# Nanobody substitutions against a PadR domain protein

The target was a transcription regulator PadR N-terminal domain-containing protein from Cyanophyceae.

Target sequence: MKCTLNQYCPDSGGDQNPNNGGNPHVINSAEPVSRAVPKPVSITPNEELVLLSLQNKELYGLQIIESIADASGGHRKLRIGSLYPTLHSLEEKGLIKSRWGDERPDDRGGARRRYYHLTQLGERTISSIQEFRHNLLHWKPV

Starting nanobody, numbered sequentially: QVQLQESGGGLVQAGGSLRLSCAASGNIRLSDDSGWYRQAPGKEREFVAAILSDGSLFYADSVKGRFTISRDNAKNTVYLQMNSLKPEDTAVYYCASLRRMYWGQGTQVTVSS

Every structure and binding effect described here was predicted by computation, not measured.

## D54Y

D54Y in CDR2 left the modelled interaction about as strong as in the starting design, which remained the template for further substitutions. Binder Asp54 had formed a salt bridge with target Arg113, whereas tyrosine packed against Arg113 and Leu62. The pose shifted: binder Asp61 paired with target Arg79, and binder Ser53 left target Trp100. These gains and losses may have cancelled.

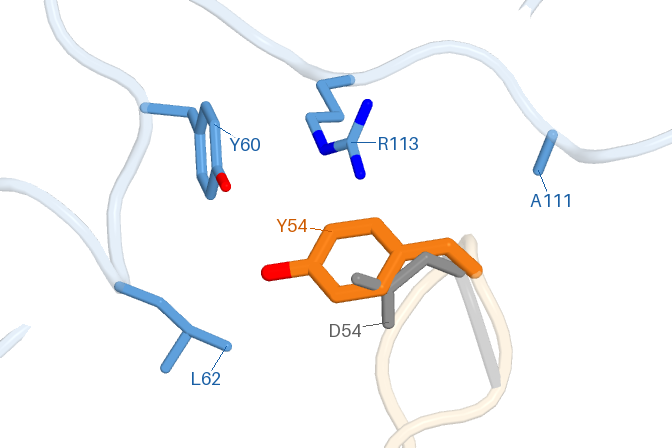
D54Y (old side chain gray, new orange) near target Leu62 and Arg113 (blue), with the old binder laid onto the new pose. These views use one predicted model apiece and draw its polar contacts as dashes; the discussion ignores those that don't recur across predictions.

## S53F, L98F and M101S

Combining S53F, L98F and M101S made the modelled interaction much weaker, and no reliable pose emerged. In the template, CDR2 Ser53 touched target Trp100 and hydrogen-bonded to the Arg112 backbone. In CDR3, Leu98 lay against target Tyr84, and Met101 covered Tyr84, Pro85 and His88. Crowding from either phenylalanine, or loss of methionine's nonpolar surface, could have been responsible.

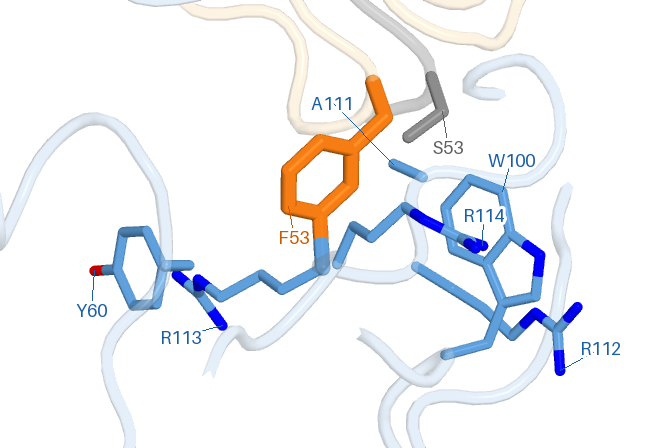
S53F near target Trp100, Arg112 and Arg113.

## D54W, R100G and M101F

With D54W, R100G and M101F, the modelled interaction weakened. Binder Asp54 had paired with target Arg113, the backbone of binder Arg100 had hydrogen-bonded to target His88, and binder Met101 had rested on the Tyr84–His88 helix. Rigid rings might have fitted poorly, but the new pose was too uncertain to implicate any one substitution.

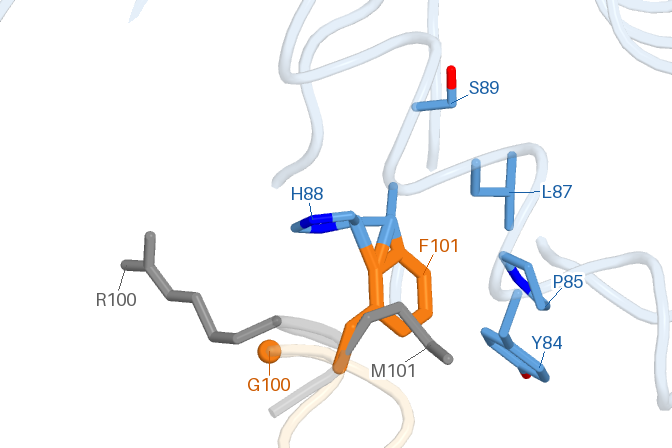
M101F and R100G near target Tyr84, Pro85 and His88.

## S53R

S53R alone gave a weaker modelled interaction and no dependable placement. Binder Ser53 had fitted beside target Trp100 and the Arg112 backbone. A long, positive side chain was probably ill suited to that spot, next to an arginine-rich target loop.

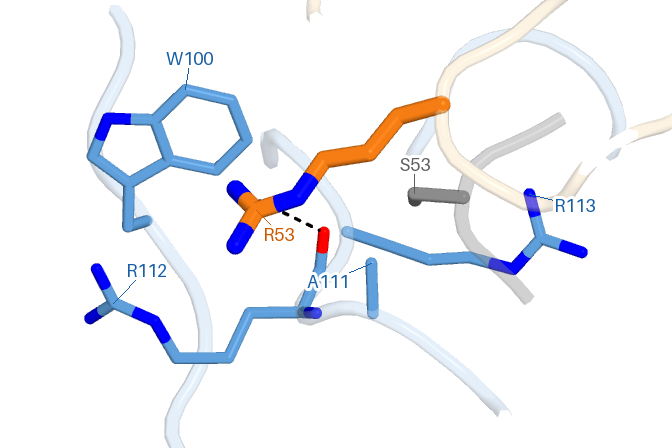
S53R near target Trp100, Arg112 and Arg113.

## L52M, S53R and L98G

The modelled interaction became far weaker under L52M, S53R and L98G, leaving the binding geometry unresolved. Binder Leu52 had bridged target Leu62 and Tyr84, and binder Leu98 had also touched Tyr84. The loss exceeded that of S53R alone, suggesting an added cost from flexible methionine, from removing the side chain at 98, or from both.

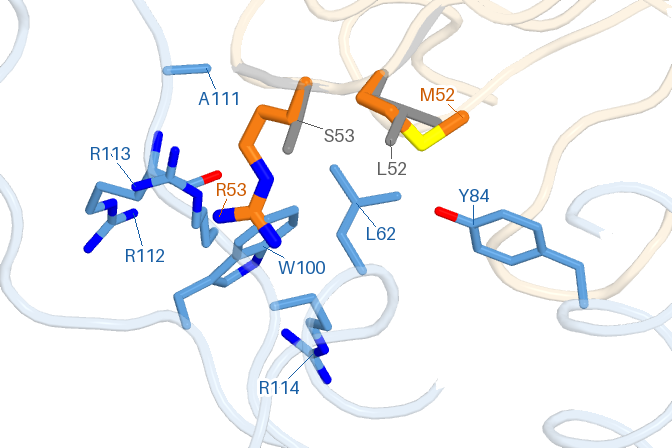
S53R and L52M laid onto the template's pose near target Leu62, Tyr84, Trp100 and Arg112.

## L52M, L98R and R99N

Together, L52M, L98R and R99N sharply weakened the modelled interaction, and the binder could not be placed with confidence. Binder Arg99 had hydrogen-bonded to target Ser98 while lying against the like-charged Arg114. Asparagine removed that charge, but any relief may have been outweighed by replacing both binder leucines on target Tyr84.

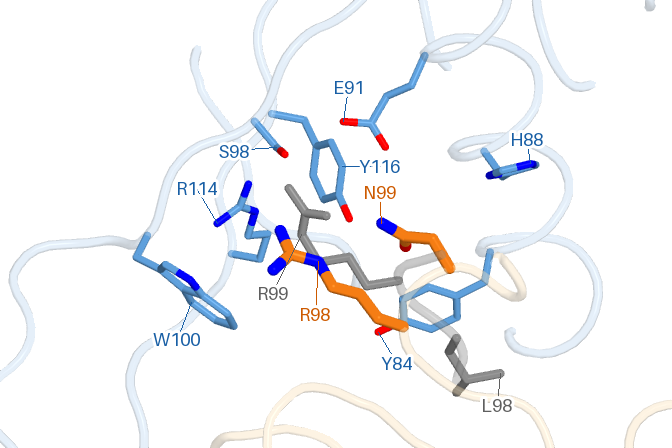
R99N and L98R laid onto the template's pose near target Tyr84, Ser98 and Arg114.

## D54E

D54E made little difference to the modelled interaction, and the template stayed. The binder's longer glutamate still touched target Arg113 but no longer formed the salt bridge. As with D54Y, that ion pair seemed dispensable.

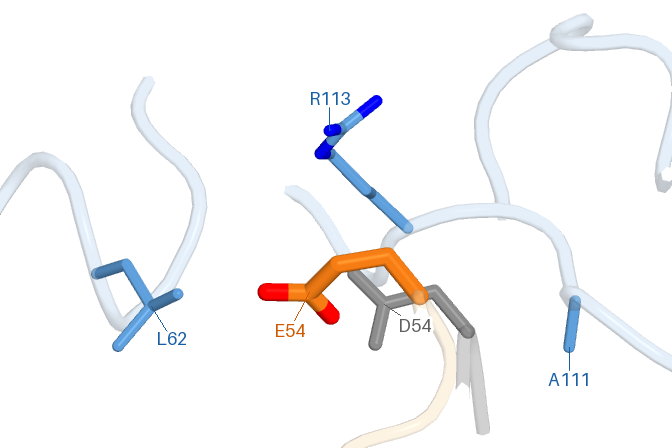
D54E near target Leu62, Ala111 and Arg113.

## L98D

A much weaker modelled interaction followed from L98D, with no trustworthy pose. Binder Leu98 had packed against the ring of target Tyr84. Aspartate is shorter and costly to strip of water, so the result suggested a need for a well-fitting nonpolar side chain here.

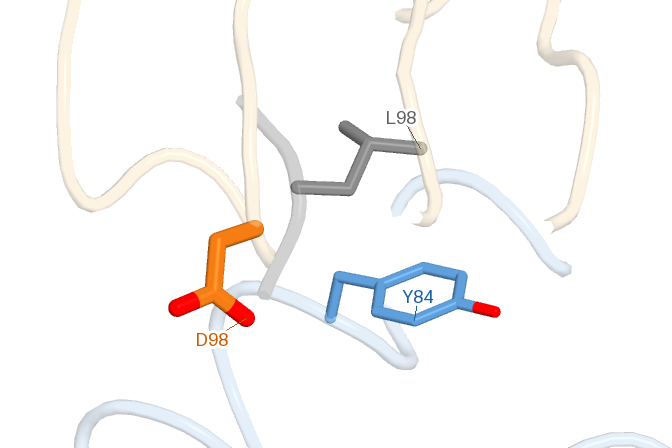
L98D laid onto the template's pose beside target Tyr84.

## D54Y, S56F and R99I

Combining D54Y, S56F and R99I made the modelled interaction much stronger, and this design became the template. Binder Tyr54 gave up the salt bridge to lie along target Ala111, Arg112 and Arg113. Binder Phe56 packed on target Leu62, which serine had only grazed. Binder Ile99 lost arginine's hydrogen bond to target Ser98 but met Trp100 and Arg114 without charge repulsion.

The pose shifted too. In CDR1, Asp32 formed a salt bridge with target Arg112, while Arg29 touched that residue and hydrogen-bonded to the Gly110 backbone. Binder Ser53 left target Trp100. Since D54Y alone had been neutral, the gain probably involved the added nonpolar packing or charge relief, though neither S56F nor R99I was isolated.

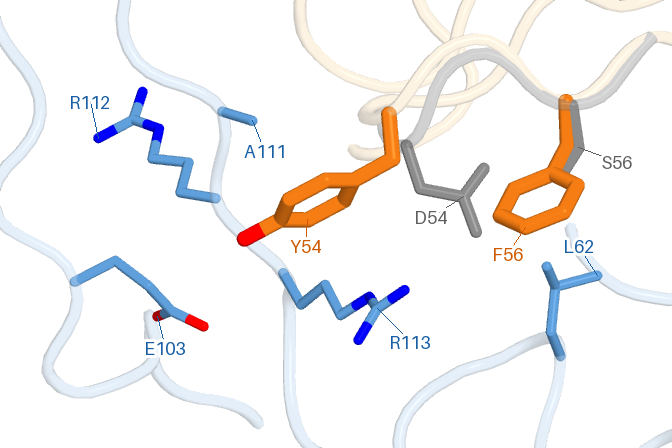
D54Y and S56F near target Leu62, Ala111, Arg112 and Arg113, with the old binder laid onto the new pose.

## D32T

D32T left the modelled interaction far weaker than the new template's. Threonine kept the contact with target Trp100 but lost the Arg112 salt bridge. As the pose moved, binder Tyr54 reached target Gly110, and binder Arg29 let go of Gly110 and Arg112. Binder Asp32 may have anchored Arg112 and made the neighboring positive charge tolerable.

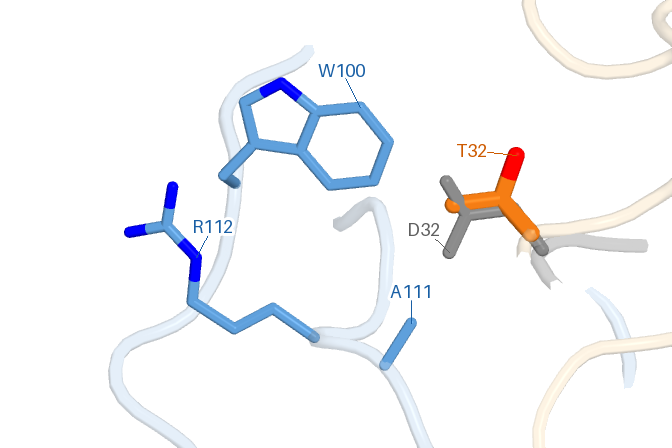
D32T near target Trp100, Ala111 and Arg112.

## G26A, L52Y and L98I

With G26A, L52Y and L98I, the modelled interaction fell off steeply and the pose became uncertain. Binder Gly26 had made no lasting target contact, whereas both leucines had touched target Tyr84. A bulkier ring at 52 or altered branching at 98 therefore seemed the likelier cause.

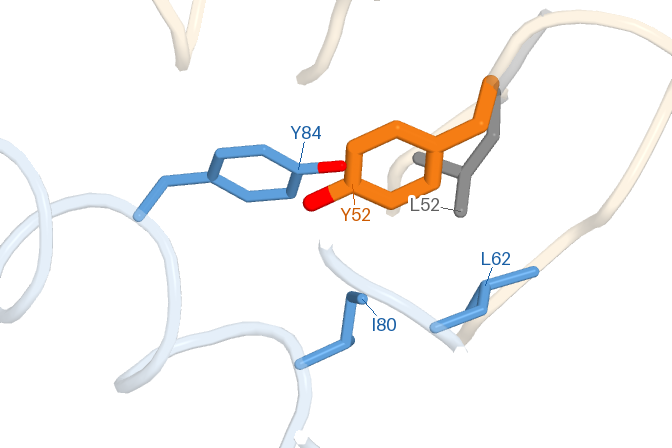
L52Y laid onto the template's pose near target Leu62, Ile80 and Tyr84.

## D33S, F58I and L98Q

The design carrying D33S, F58I and L98Q had a far weaker modelled interaction and no convincing pose. Binder Asp33 had hydrogen-bonded to target Tyr84, binder Leu98 had packed against it, and binder Phe58 had covered target Leu62 and Ile80. Shortening 33, shrinking 58 or making 98 polar could each have contributed.

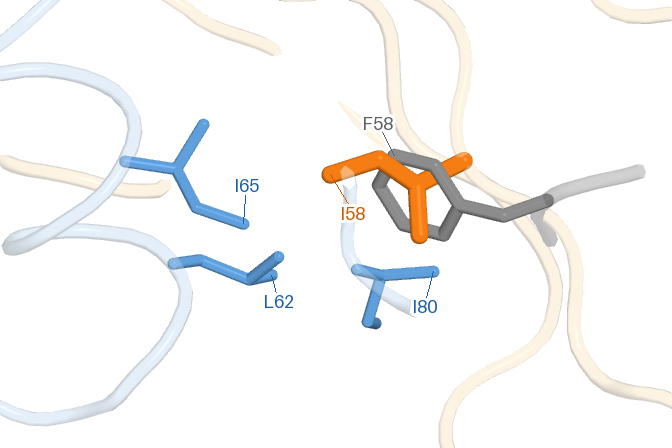
F58I near target Leu62, Ile65 and Ile80.

## L52Y

On its own, L52Y greatly weakened the modelled interaction, again without a reliable placement. Binder Leu52 had sat between target Leu62 and Tyr84, where tyrosine was probably too large. This substitution could have accounted for the earlier loss with G26A and L98I, leaving their effects unknown.

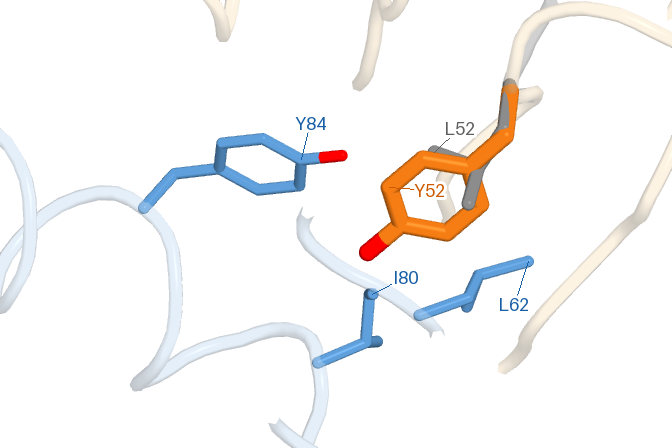
L52Y laid onto the template's pose near target Leu62, Ile80 and Tyr84.

## G26Y

The modelled interaction was essentially unchanged by G26Y, which was not carried forward. Neither glycine nor tyrosine at this CDR1 position touched the target consistently, so the ring apparently had nothing to pack against.

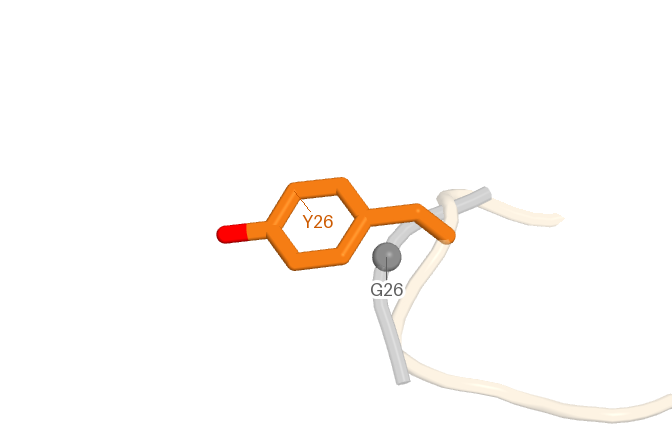
G26Y, with no target residue close enough to be drawn.

## R100G

R100G strengthened the modelled interaction and gave the next template. Binder Arg100 had only brushed target His88 in the preceding template, whereas glycine restored the backbone hydrogen bond seen in the starting design. Its flexibility may have let CDR3 settle against the helix. The earlier loss involving R100G could thus have reflected its companion substitutions or the different template.

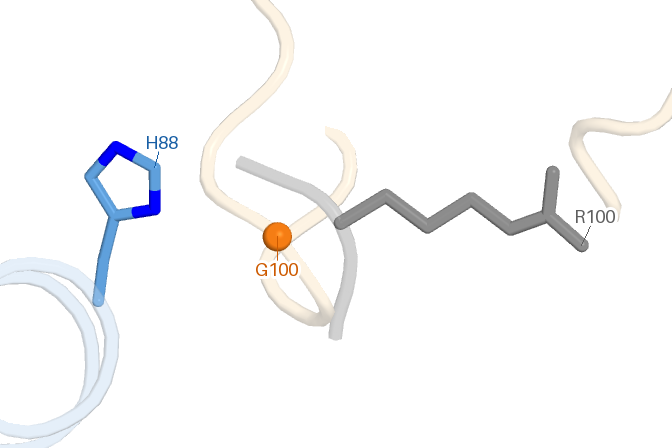
R100G beside target His88.

## D32Y, S53L and Y54D

D32Y, S53L and Y54D together produced a much weaker modelled interaction. Binder Tyr32 touched target Trp100 and Ala111 but could not keep the Arg112 salt bridge. Binder Leu53 traded the hydrogen bond to the Arg112 backbone for packing on Ala111 and Arg113. Binder Asp54 regained its Arg113 salt bridge but gave up tyrosine's broad contact, and binder Arg29 parted from Arg112. As with D32T, a loosened hold on Arg112 was a plausible cause, although the substitutions could not be separated.

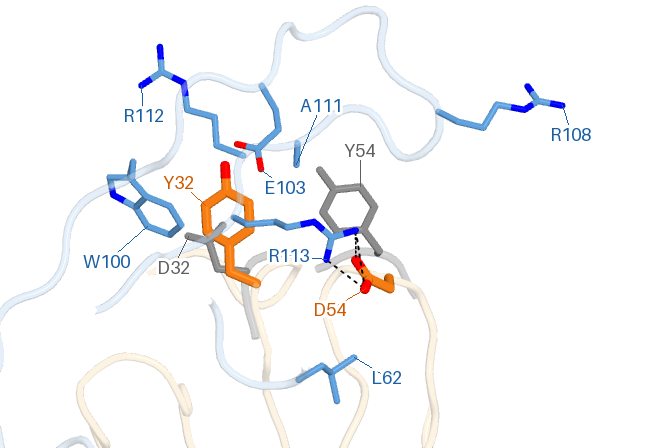
Y54D and D32Y near target Trp100, Ala111, Arg112 and Arg113.

## I99L

I99L made the modelled interaction weaker, so isoleucine stayed. The binder's leucine retained contact with target Trp100 and Arg114 and added Tyr84. These contacts did not explain the loss; isoleucine's branching near the backbone may have suited the loop's shape better.

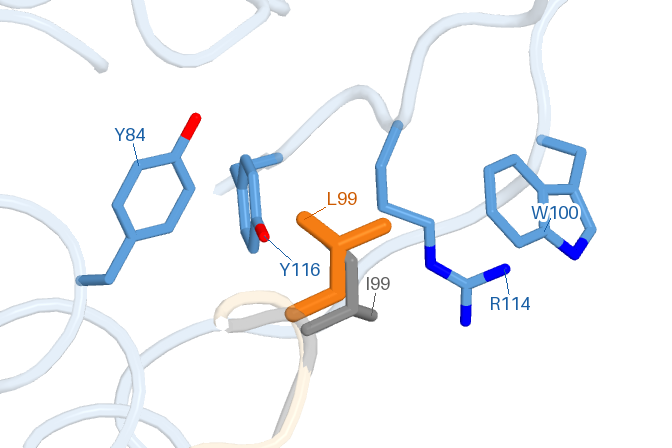
I99L near target Tyr84, Trp100 and Arg114.

## The final design and the target's preferences

The best design carried D54Y, S56F, R99I and R100G, with a confidently predicted interface and a much stronger modelled interaction than at the start.

Final sequence: QVQLQESGGGLVQAGGSLRLSCAASGNIRLSDDSGWYRQAPGKEREFVAAILSYGFLFYADSVKGRFTISRDNAKNTVYLQMNSLKPEDTAVYYCASLIGMYWGQGTQVTVSS

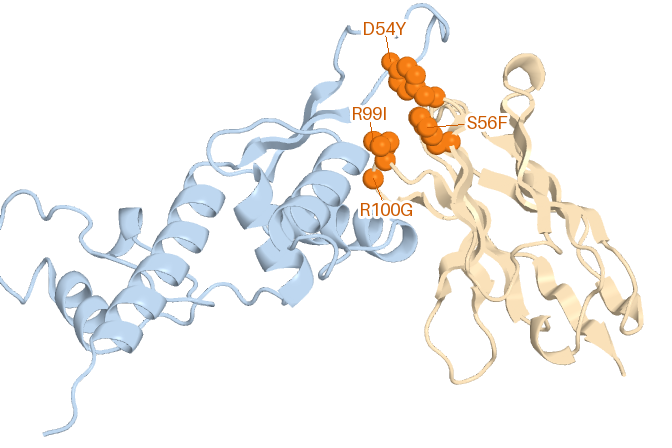
The whole final complex, with the target pale blue, the binder pale orange and side chains that differ from the start as orange spheres.

The predictions favored close-fitting nonpolar residues over the target's helices. Binder Leu52, Leu98 and Met101 surrounded target Tyr84, with binder Asp33 supplying a hydrogen bond. Every design that replaced either leucine fared much worse, although only L52Y and L98D were isolated. Binder Phe56 and Phe58 covered target Leu62, while framework Tyr37 and Phe47, never varied, engaged the Ile80–Gly81 segment.

At the target's arginine-rich loop, the predictions favored an acid at binder position 32 to pair with Arg112, and a small polar serine at 53 to bond with its backbone. Binder position 54 needed no charge, though tyrosine appeared in a gain only alongside other substitutions. In CDR3, isoleucine at 99 was preferred to leucine against target Trp100 and Arg114, and glycine at 100 to arginine beside target His88.

On the binder, the predictions argued against tyrosine at 52, arginine at 53, aspartate at 98 and removing the acid at 32, and offered no reward for bulk at 26, away from the interface.